# Building a nanobody interface around a ferredoxin proline

A proline in a loop of ferredoxin, a small electron-transfer protein, meets both CDR1 and CDR3 of the nanobody studied here. All structures and binding effects below come from computational prediction, not from experiment.

Target sequence: MPKYVIEQVRDECIGCGVCAGLCPDNWEMAEDGKSNLLNAELDDLGCNMEAAQSCPVNCIHIYEVTDGERKQLI

Starting nanobody: EVQLVESGGGLVQPGRSLTLSCAASGFTVSINVTGWYRQAPGKQRELVAAIARDRIAYADSVKGRFTISRDNAKNSIYLQMNSLRPEDTALYYCAAFVRDYGETDDYWGQGTQVTVSS

Predicted starting complex, target first:
């Protein structure tokens, strides 16, 4: 099981590009002008927490998975 | 009425510097995500630099060469562009993502052209 799960509420994304700028290893801009999440299941968050914290619409949510339970971090 | 007015673009030789300015009105720069974006012919508009609360994001291609700053008293943001390259040629936009009671709306200036050529 991954340690972290990331969820993007893509309908809320406004295409500001900040997540792709802060975290290009896991976020890229798509043809529709919104960002794409490349890997939603991770053992190491890396830059993804910074990307989530900086989203102006707060459309990126991160969960920590412990013993099969999921706790929302953001 | 929200307005963003860019200035400072021009034609410069590679290796030179420019400073872009963006004067904002109708909202407070210091409490909203604001930044600089650019669009080259035939390409998608891309982030150059943004200030999100206490964090600053830069595109990888400009890190170390460009610096975004904010002057709260003048309600303005700036982009210092050093060591300019031909690939920095683009129309540069100032943008703001203004939060109002649970919704965020985006606002864009008209753009200022930066051309880097030998």
């Amino acid at each position: 099981m991954p340690k972290y799960v990331i969820e993007q509420v893509r309908d809320e994304c406004i295409g500001c590009g900040v997540c792709a700028g802060l975290c290009p290893d896991n976020w890229e801009m798509a043809e529709d002008g919104k960002s794409n999440l490349l890997n939603a299941e991770l053992d190491d968050l890396g830059c993804n927490m910074e990307a989530a914290q900086s989203c102006p619409v707060n459309c990126i949510h991160i969960y920590e998975v412990t013993d099969g339970e999921r706790k929302q971090l953001i | 009425e929200v307005q963003l007015v860019e200035s400072g673009g021009g034609l410069v030789q590679p290796g030179r510097s420019l400073t872009l300015s963006c004067a904002a009105s109708g909202f407070t720069v210091s409490i909203n995500v604001t930044g600089w974006y650019r669009q080259a012919p035939g390409k998608q508009r891309e982030l150059v630099a943004a200030i999100a609360r206490d964090r600053i994001a830069y595109a990888d291609s400009v890190k170390g060469r460009f610096t975004i700053s904010r002057d709260n008293a003048k309600n303005s943001i700036y982009l210092q562009m050093n060591s300019l390259r031909p690939e920095d040629t683009a129309l540069y936009y100032c943008a703001a993502f203004v939060r109002d009671y649970g919704e965020t709306d985006d606002y864009w200036g008209q753009g200022t052209q930066v051309t880097v050529s030998s």

Numbering is sequential along each chain and follows no antibody scheme. Target residues are labelled as such; all others belong to the binder. Initially, V33 and F97 rest against the proline, target P56, while R99 and T104 hydrogen-bond to its backbone.

## CDR2 and its neighbours

The first design, A52->Q/A57->W, replaces alanines that graze target S54 and rest on target L22, respectively. The pair is predicted to weaken binding and is dropped. No reliable binding mode emerges, perhaps because the larger side chains lack room.

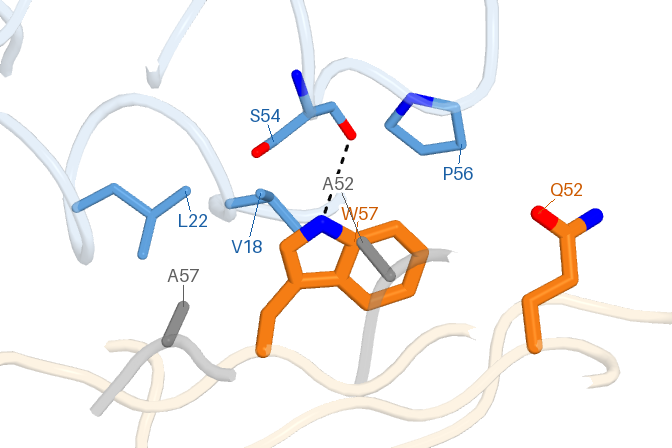
A52->Q/A57->W near target V18, L22, S54 and P56, with old side chains gray, new ones orange and target residues blue. These views use one predicted model apiece and draw its polar contacts as dashes; the discussion ignores those that don't recur across predictions.

T34->I/D54->G changes residues with no stable target contact. With these mutations, the modelled association seems to improve, and this design becomes the parent sequence. Neither new residue engages the target, although R55 now leans on target Q53. The benefit may be indirect, through loop shape.

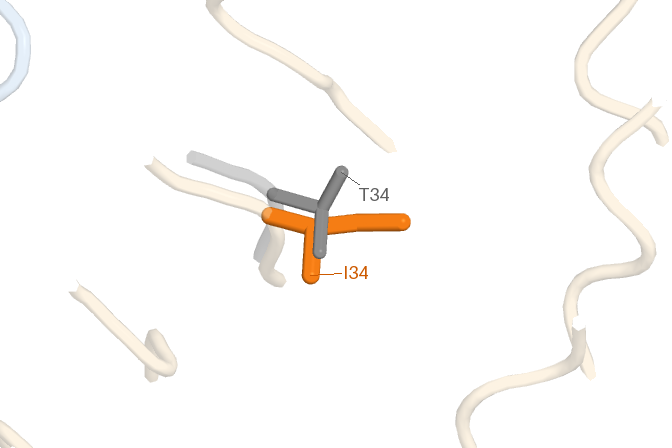
T34->I, with no target residue close enough to draw.

V33->I enlarges a valine lying against target V18 and P56. By prediction, this binder is likely looser than the parent sequence, so valine stays. The complex becomes uncertain, suggesting that these surroundings accommodate the extra methyl group poorly.

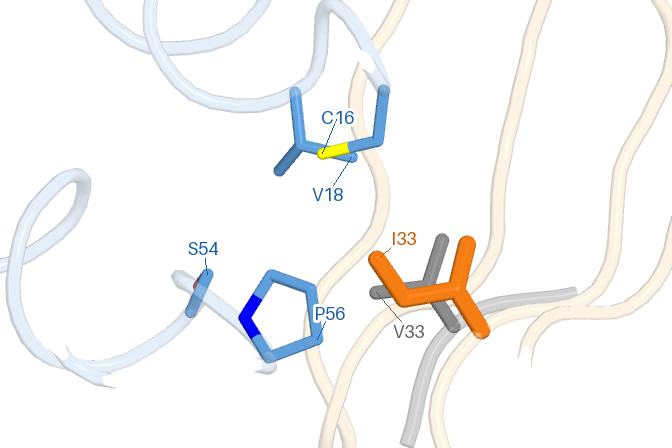
V33->I beside target C16, V18, S54 and P56.

A52->G/R53->S alters an alanine touching target V18 and an arginine that contacts target S54 and hydrogen-bonds to target N58 and the backbone of target Q53 and C55. The pair is predicted to weaken binding greatly and is discarded. The binder has no dependable placement, and either loss could be responsible.

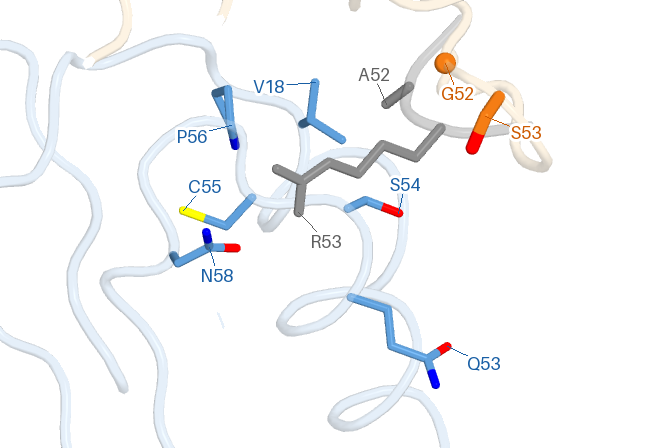
A52->G/R53->S laid onto the earlier design's pose, near target V18, Q53, S54, C55 and N58.

R55->G/F97->L replaces two large residues. R55 touches target L22, forms a salt bridge with target E50 and hydrogen-bonds to target Q53, while F97 covers target I14, C16 and P56. The computed association seems to deteriorate sharply, so both original residues stay. No convincing complex forms, plausibly because charge pairing and aromatic packing disappear together.

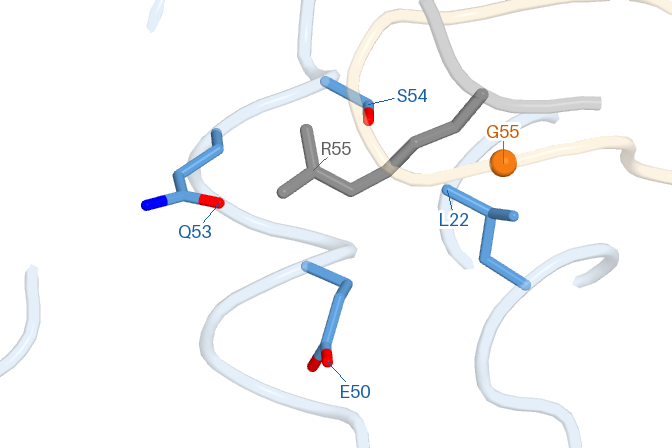
R55->G beside target L22, E50, Q53 and S54.

## Around target P56 and V18

T104->V swaps a hydroxyl for a methyl in a residue that hydrogen-bonds to the backbone of target P56 and touches target V57. The modelled binder is likely tighter, and it becomes the parent sequence. V104 lies against both target residues, and Q44 gains a hydrogen bond to the backbone of target A30. Nonpolar packing appears to be worth more here than threonine's hydrogen bond.

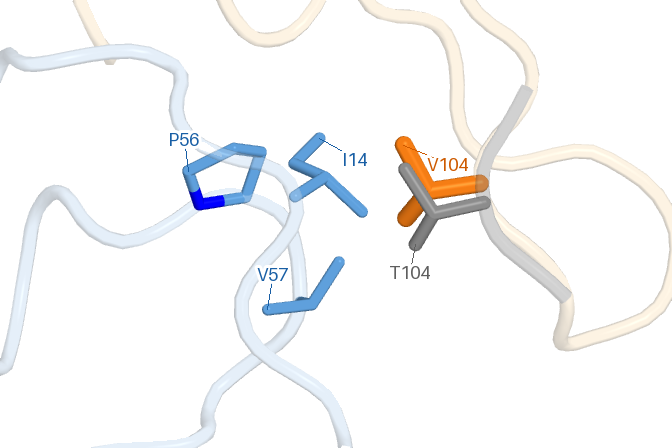
T104->V beside target I14, P56 and V57.

V33->I is tried in this new background, where the valine touches target P56. It is predicted to weaken binding and is not kept. Isoleucine reaches target C16, V18 and P56, but F97 loses the proline, so added contact may come at a neighbour's expense.

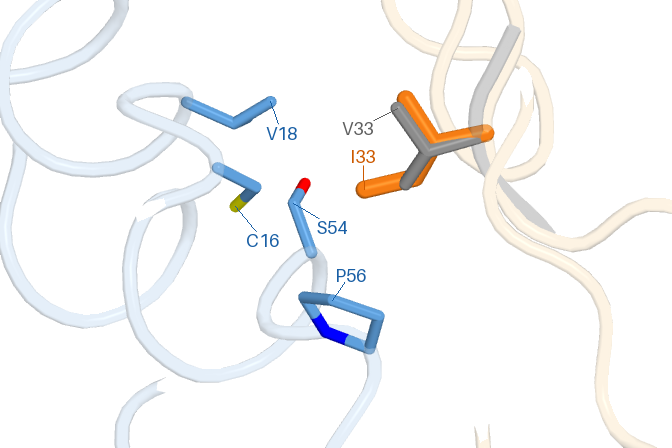
V33->I among target C16, V18, S54 and P56.

F97->R puts a charge in place of the ring covering target I14, C16 and P56. The predicted association seems to deteriorate severely, and F97 stays. No trustworthy pose remains, probably because this largely nonpolar patch offers little to compensate a buried charge.

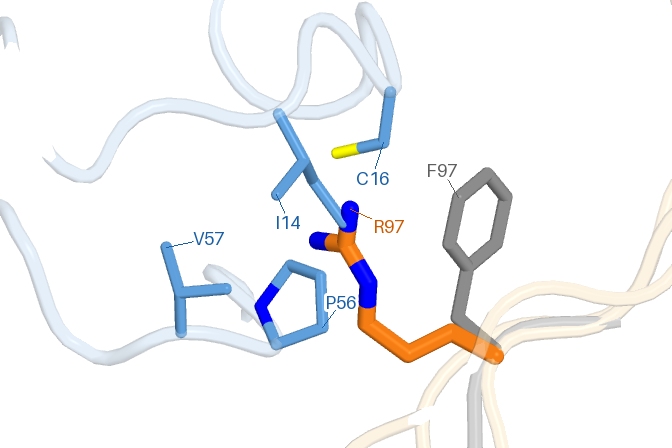
F97->R laid onto the earlier design's pose, near target I14, C16, P56 and V57.

A52->G, now alone, removes the methyl group touching target V18. The computed binder is likely far looser than the parent sequence and is set aside. Its placement is unresolved. Glycine may both leave a gap and make CDR2 too flexible.

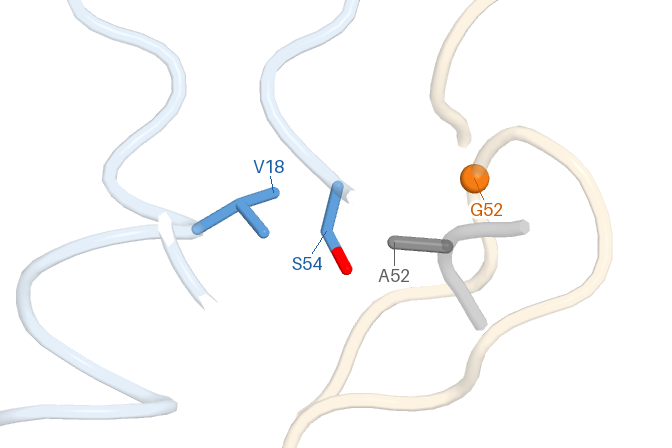
A52->G near target V18 and S54.

N32->F replaces an asparagine that only brushes target P56. The mutation is predicted to improve binding and is carried forward. The ring spreads across target S54, C55 and P56. R99 also gains packing against target P56 and hydrogen bonds to target N58 and the backbone of target C55. Phenylalanine probably covers unused surface and helps seat CDR3.

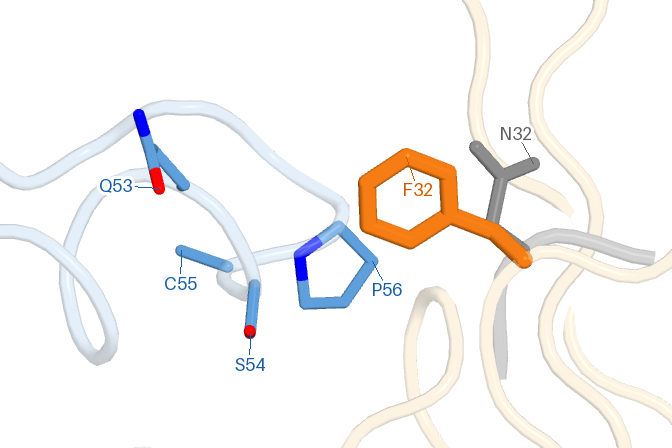
N32->F beside target Q53, S54, C55 and P56.

A50->V enlarges a residue in faint contact with target V18. The modelled association seems to deteriorate greatly, so alanine remains. The binder finds no clear orientation, suggesting that a light contact need not mean room for a branched side chain.

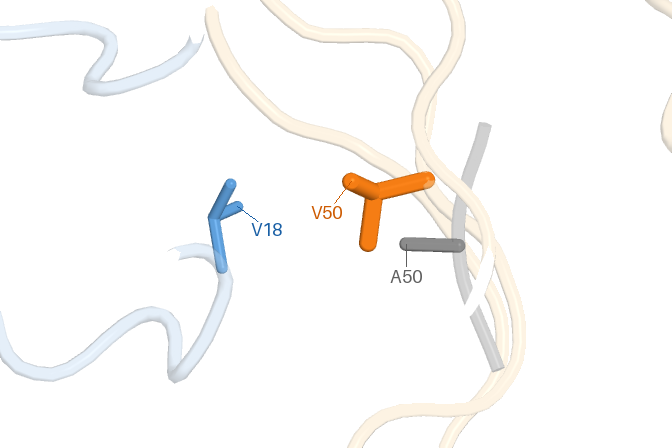
A50->V next to target V18.

V33->I/D106->E changes the valine on target V18 and P56 along with an aspartate that has no lasting contact. By prediction, the binder is likely tighter, and both mutations enter the parent sequence. I33 adds target C16, E106 skims target I14, and A52 loses target V18. Since isoleucine alone fares worse in earlier backgrounds, E106 or the now-adjacent F32 may make the difference, but this design cannot distinguish them.

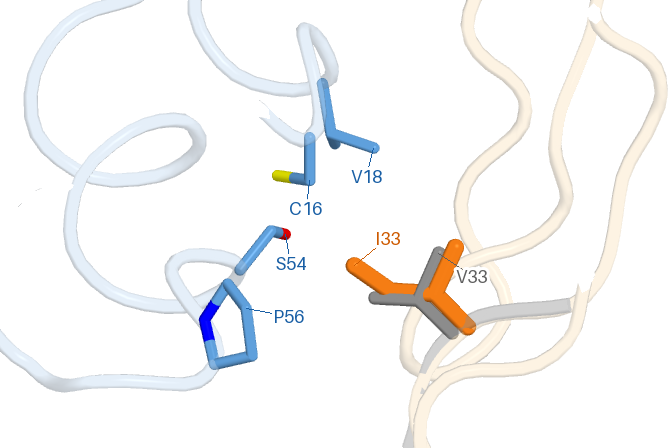
V33->I with target C16, V18, S54 and P56.

V104->Y puts an aromatic ring where valine meets target P56 and V57. It is predicted to weaken binding and is dropped. Tyrosine keeps target V57 but trades the proline for target I14. Elsewhere, I33 leaves target C16, D60 leaves target P24, and R53 loses its hydrogen bond to target Q53. The bulk may shift the whole binder.

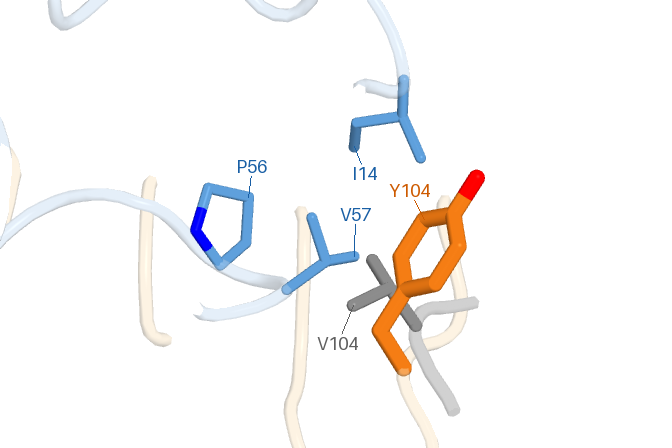
V104->Y beside target I14, P56 and V57.

## The target helices and adjoining loops

A57->D introduces a carboxylate where alanine sits against target G21 and L22. The computed association seems to deteriorate steeply, and A57 stays. No credible complex results, likely because aspartate must shed water without finding a polar partner.

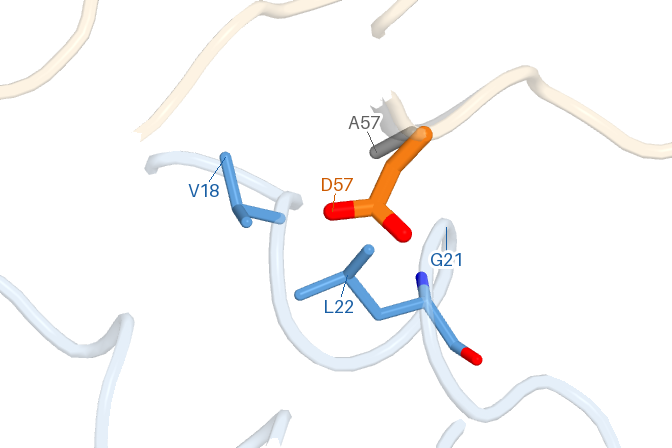
A57->D laid onto the earlier design's pose, near target V18, G21 and L22.

R55->I/R99->T replaces one arginine engaging target L22, E50 and Q53 and another engaging target C55, P56 and N58. The modelled binder is likely far looser than the parent sequence, which keeps both arginines. I55 retains only packing with target L22, and T99 with target P56. The missing salt bridge and hydrogen bonds are the probable cause, though each position's share is unknown.

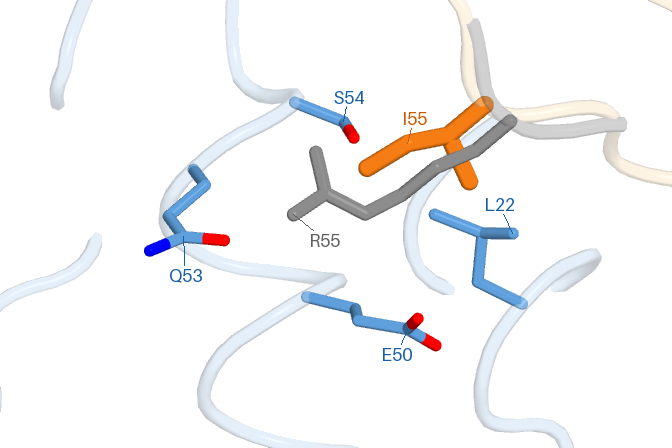
R55->I beside target L22, E50, Q53 and S54.

F32->H/I33->V changes the ring on target S54, C55 and P56 and the isoleucine on target C16, V18 and P56. The pair is predicted to weaken binding and is not retained. Histidine keeps the proline and hydrogen-bonds to the backbone of target S54, while valine gives up target C16. A52 regains target V18, but D60 and R99 lose packing. The new hydrogen bond apparently cannot repay the reduced nonpolar coverage.

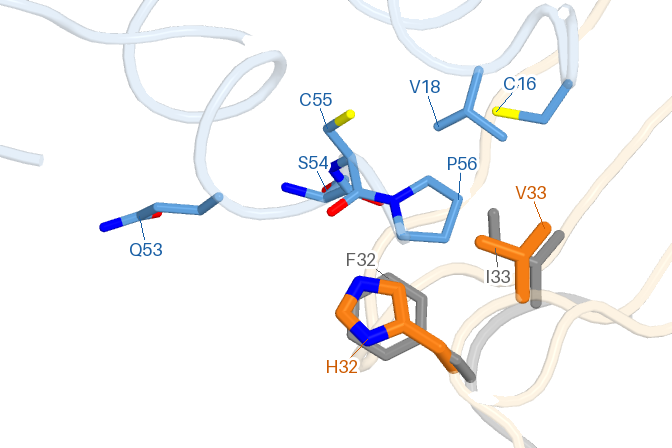
F32->H/I33->V near target C16, V18, Q53, S54, C55 and P56.

## The rim of the interface

E103->L changes a CDR3 residue with no persistent target contact. The predicted association seems to hold, and the parent sequence is unchanged. Leucine also stays clear of the target. R55 loses its salt bridge to target E50, hinting that this pairing alone is not decisive.

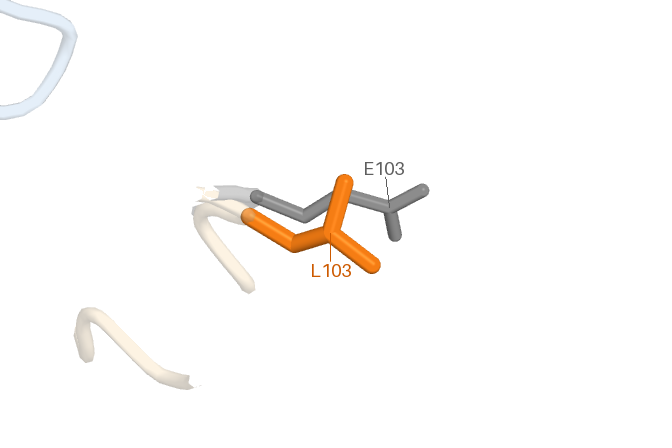
E103->L, with no target residue near enough to draw.

R53->G/E106->G removes an arginine hydrogen-bonded to the backbone of target Q53 and a glutamate grazing target I14. The computed binder is likely much looser than the parent sequence and is discarded. Neither glycine holds a contact, and I33 loses target C16. These modest losses do not fully explain so large a drop; added loop flexibility may contribute.

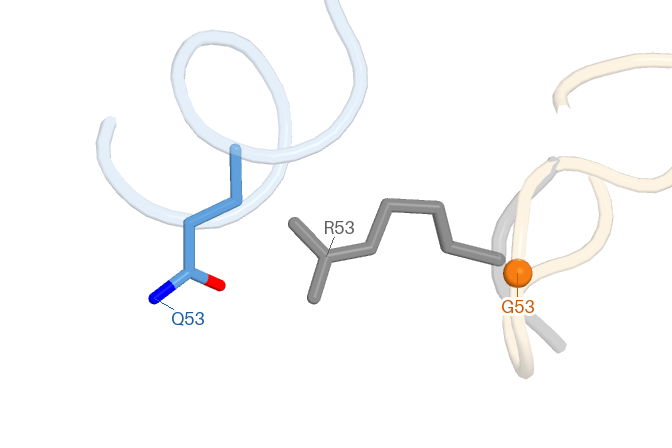
R53->G near target Q53.

## The interface as a whole

The best design carries N32->F/V33->I/T34->I/D54->G/T104->V/D106->E. It is predicted to bind far better than the starting nanobody, with a confidently modelled interface.

Final sequence: EVQLVESGGGLVQPGRSLTLSCAASGFTVSIFIIGWYRQAPGKQRELVAAIARGRIAYADSVKGRFTISRDNAKNSIYLQMNSLRPEDTALYYCAAFVRDYGEVDEYWGQGTQVTVSS

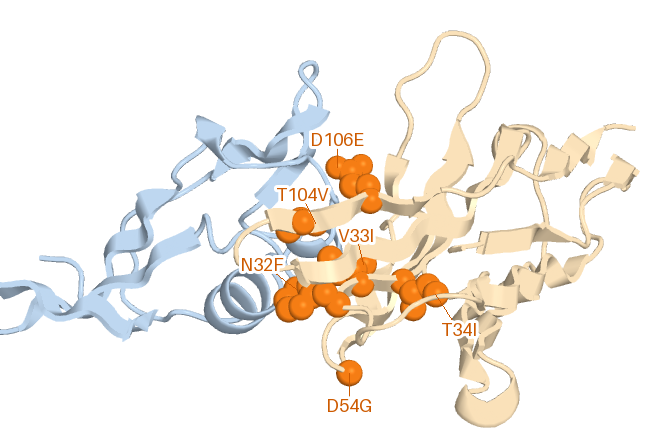
The final complex, with the target pale blue, the binder pale orange and side chains that differ from the start as orange spheres.

The predictions favor a nonpolar collar around target P56 and nearby I14, C16 and V57: phenylalanine at binder positions 32 and 97, and a compact valine at 104. Isoleucine at 33 is favored only in a design that also has F32 and E106. Framework residues Y37, Q44, L47 and D60 extend the interface but are untested.

Around that core, the predictions favor arginines at 53, 55 and 99, which reach the target's backbone and polar side chains, although each is replaced only alongside another mutation. Alanine suits positions 50, 52 and 57, near the helix bearing target V18 and L22. The changes to avoid are added bulk at those alanines, glycine at 52, aspartate at 57, arginine at 97 and a large ring at 104.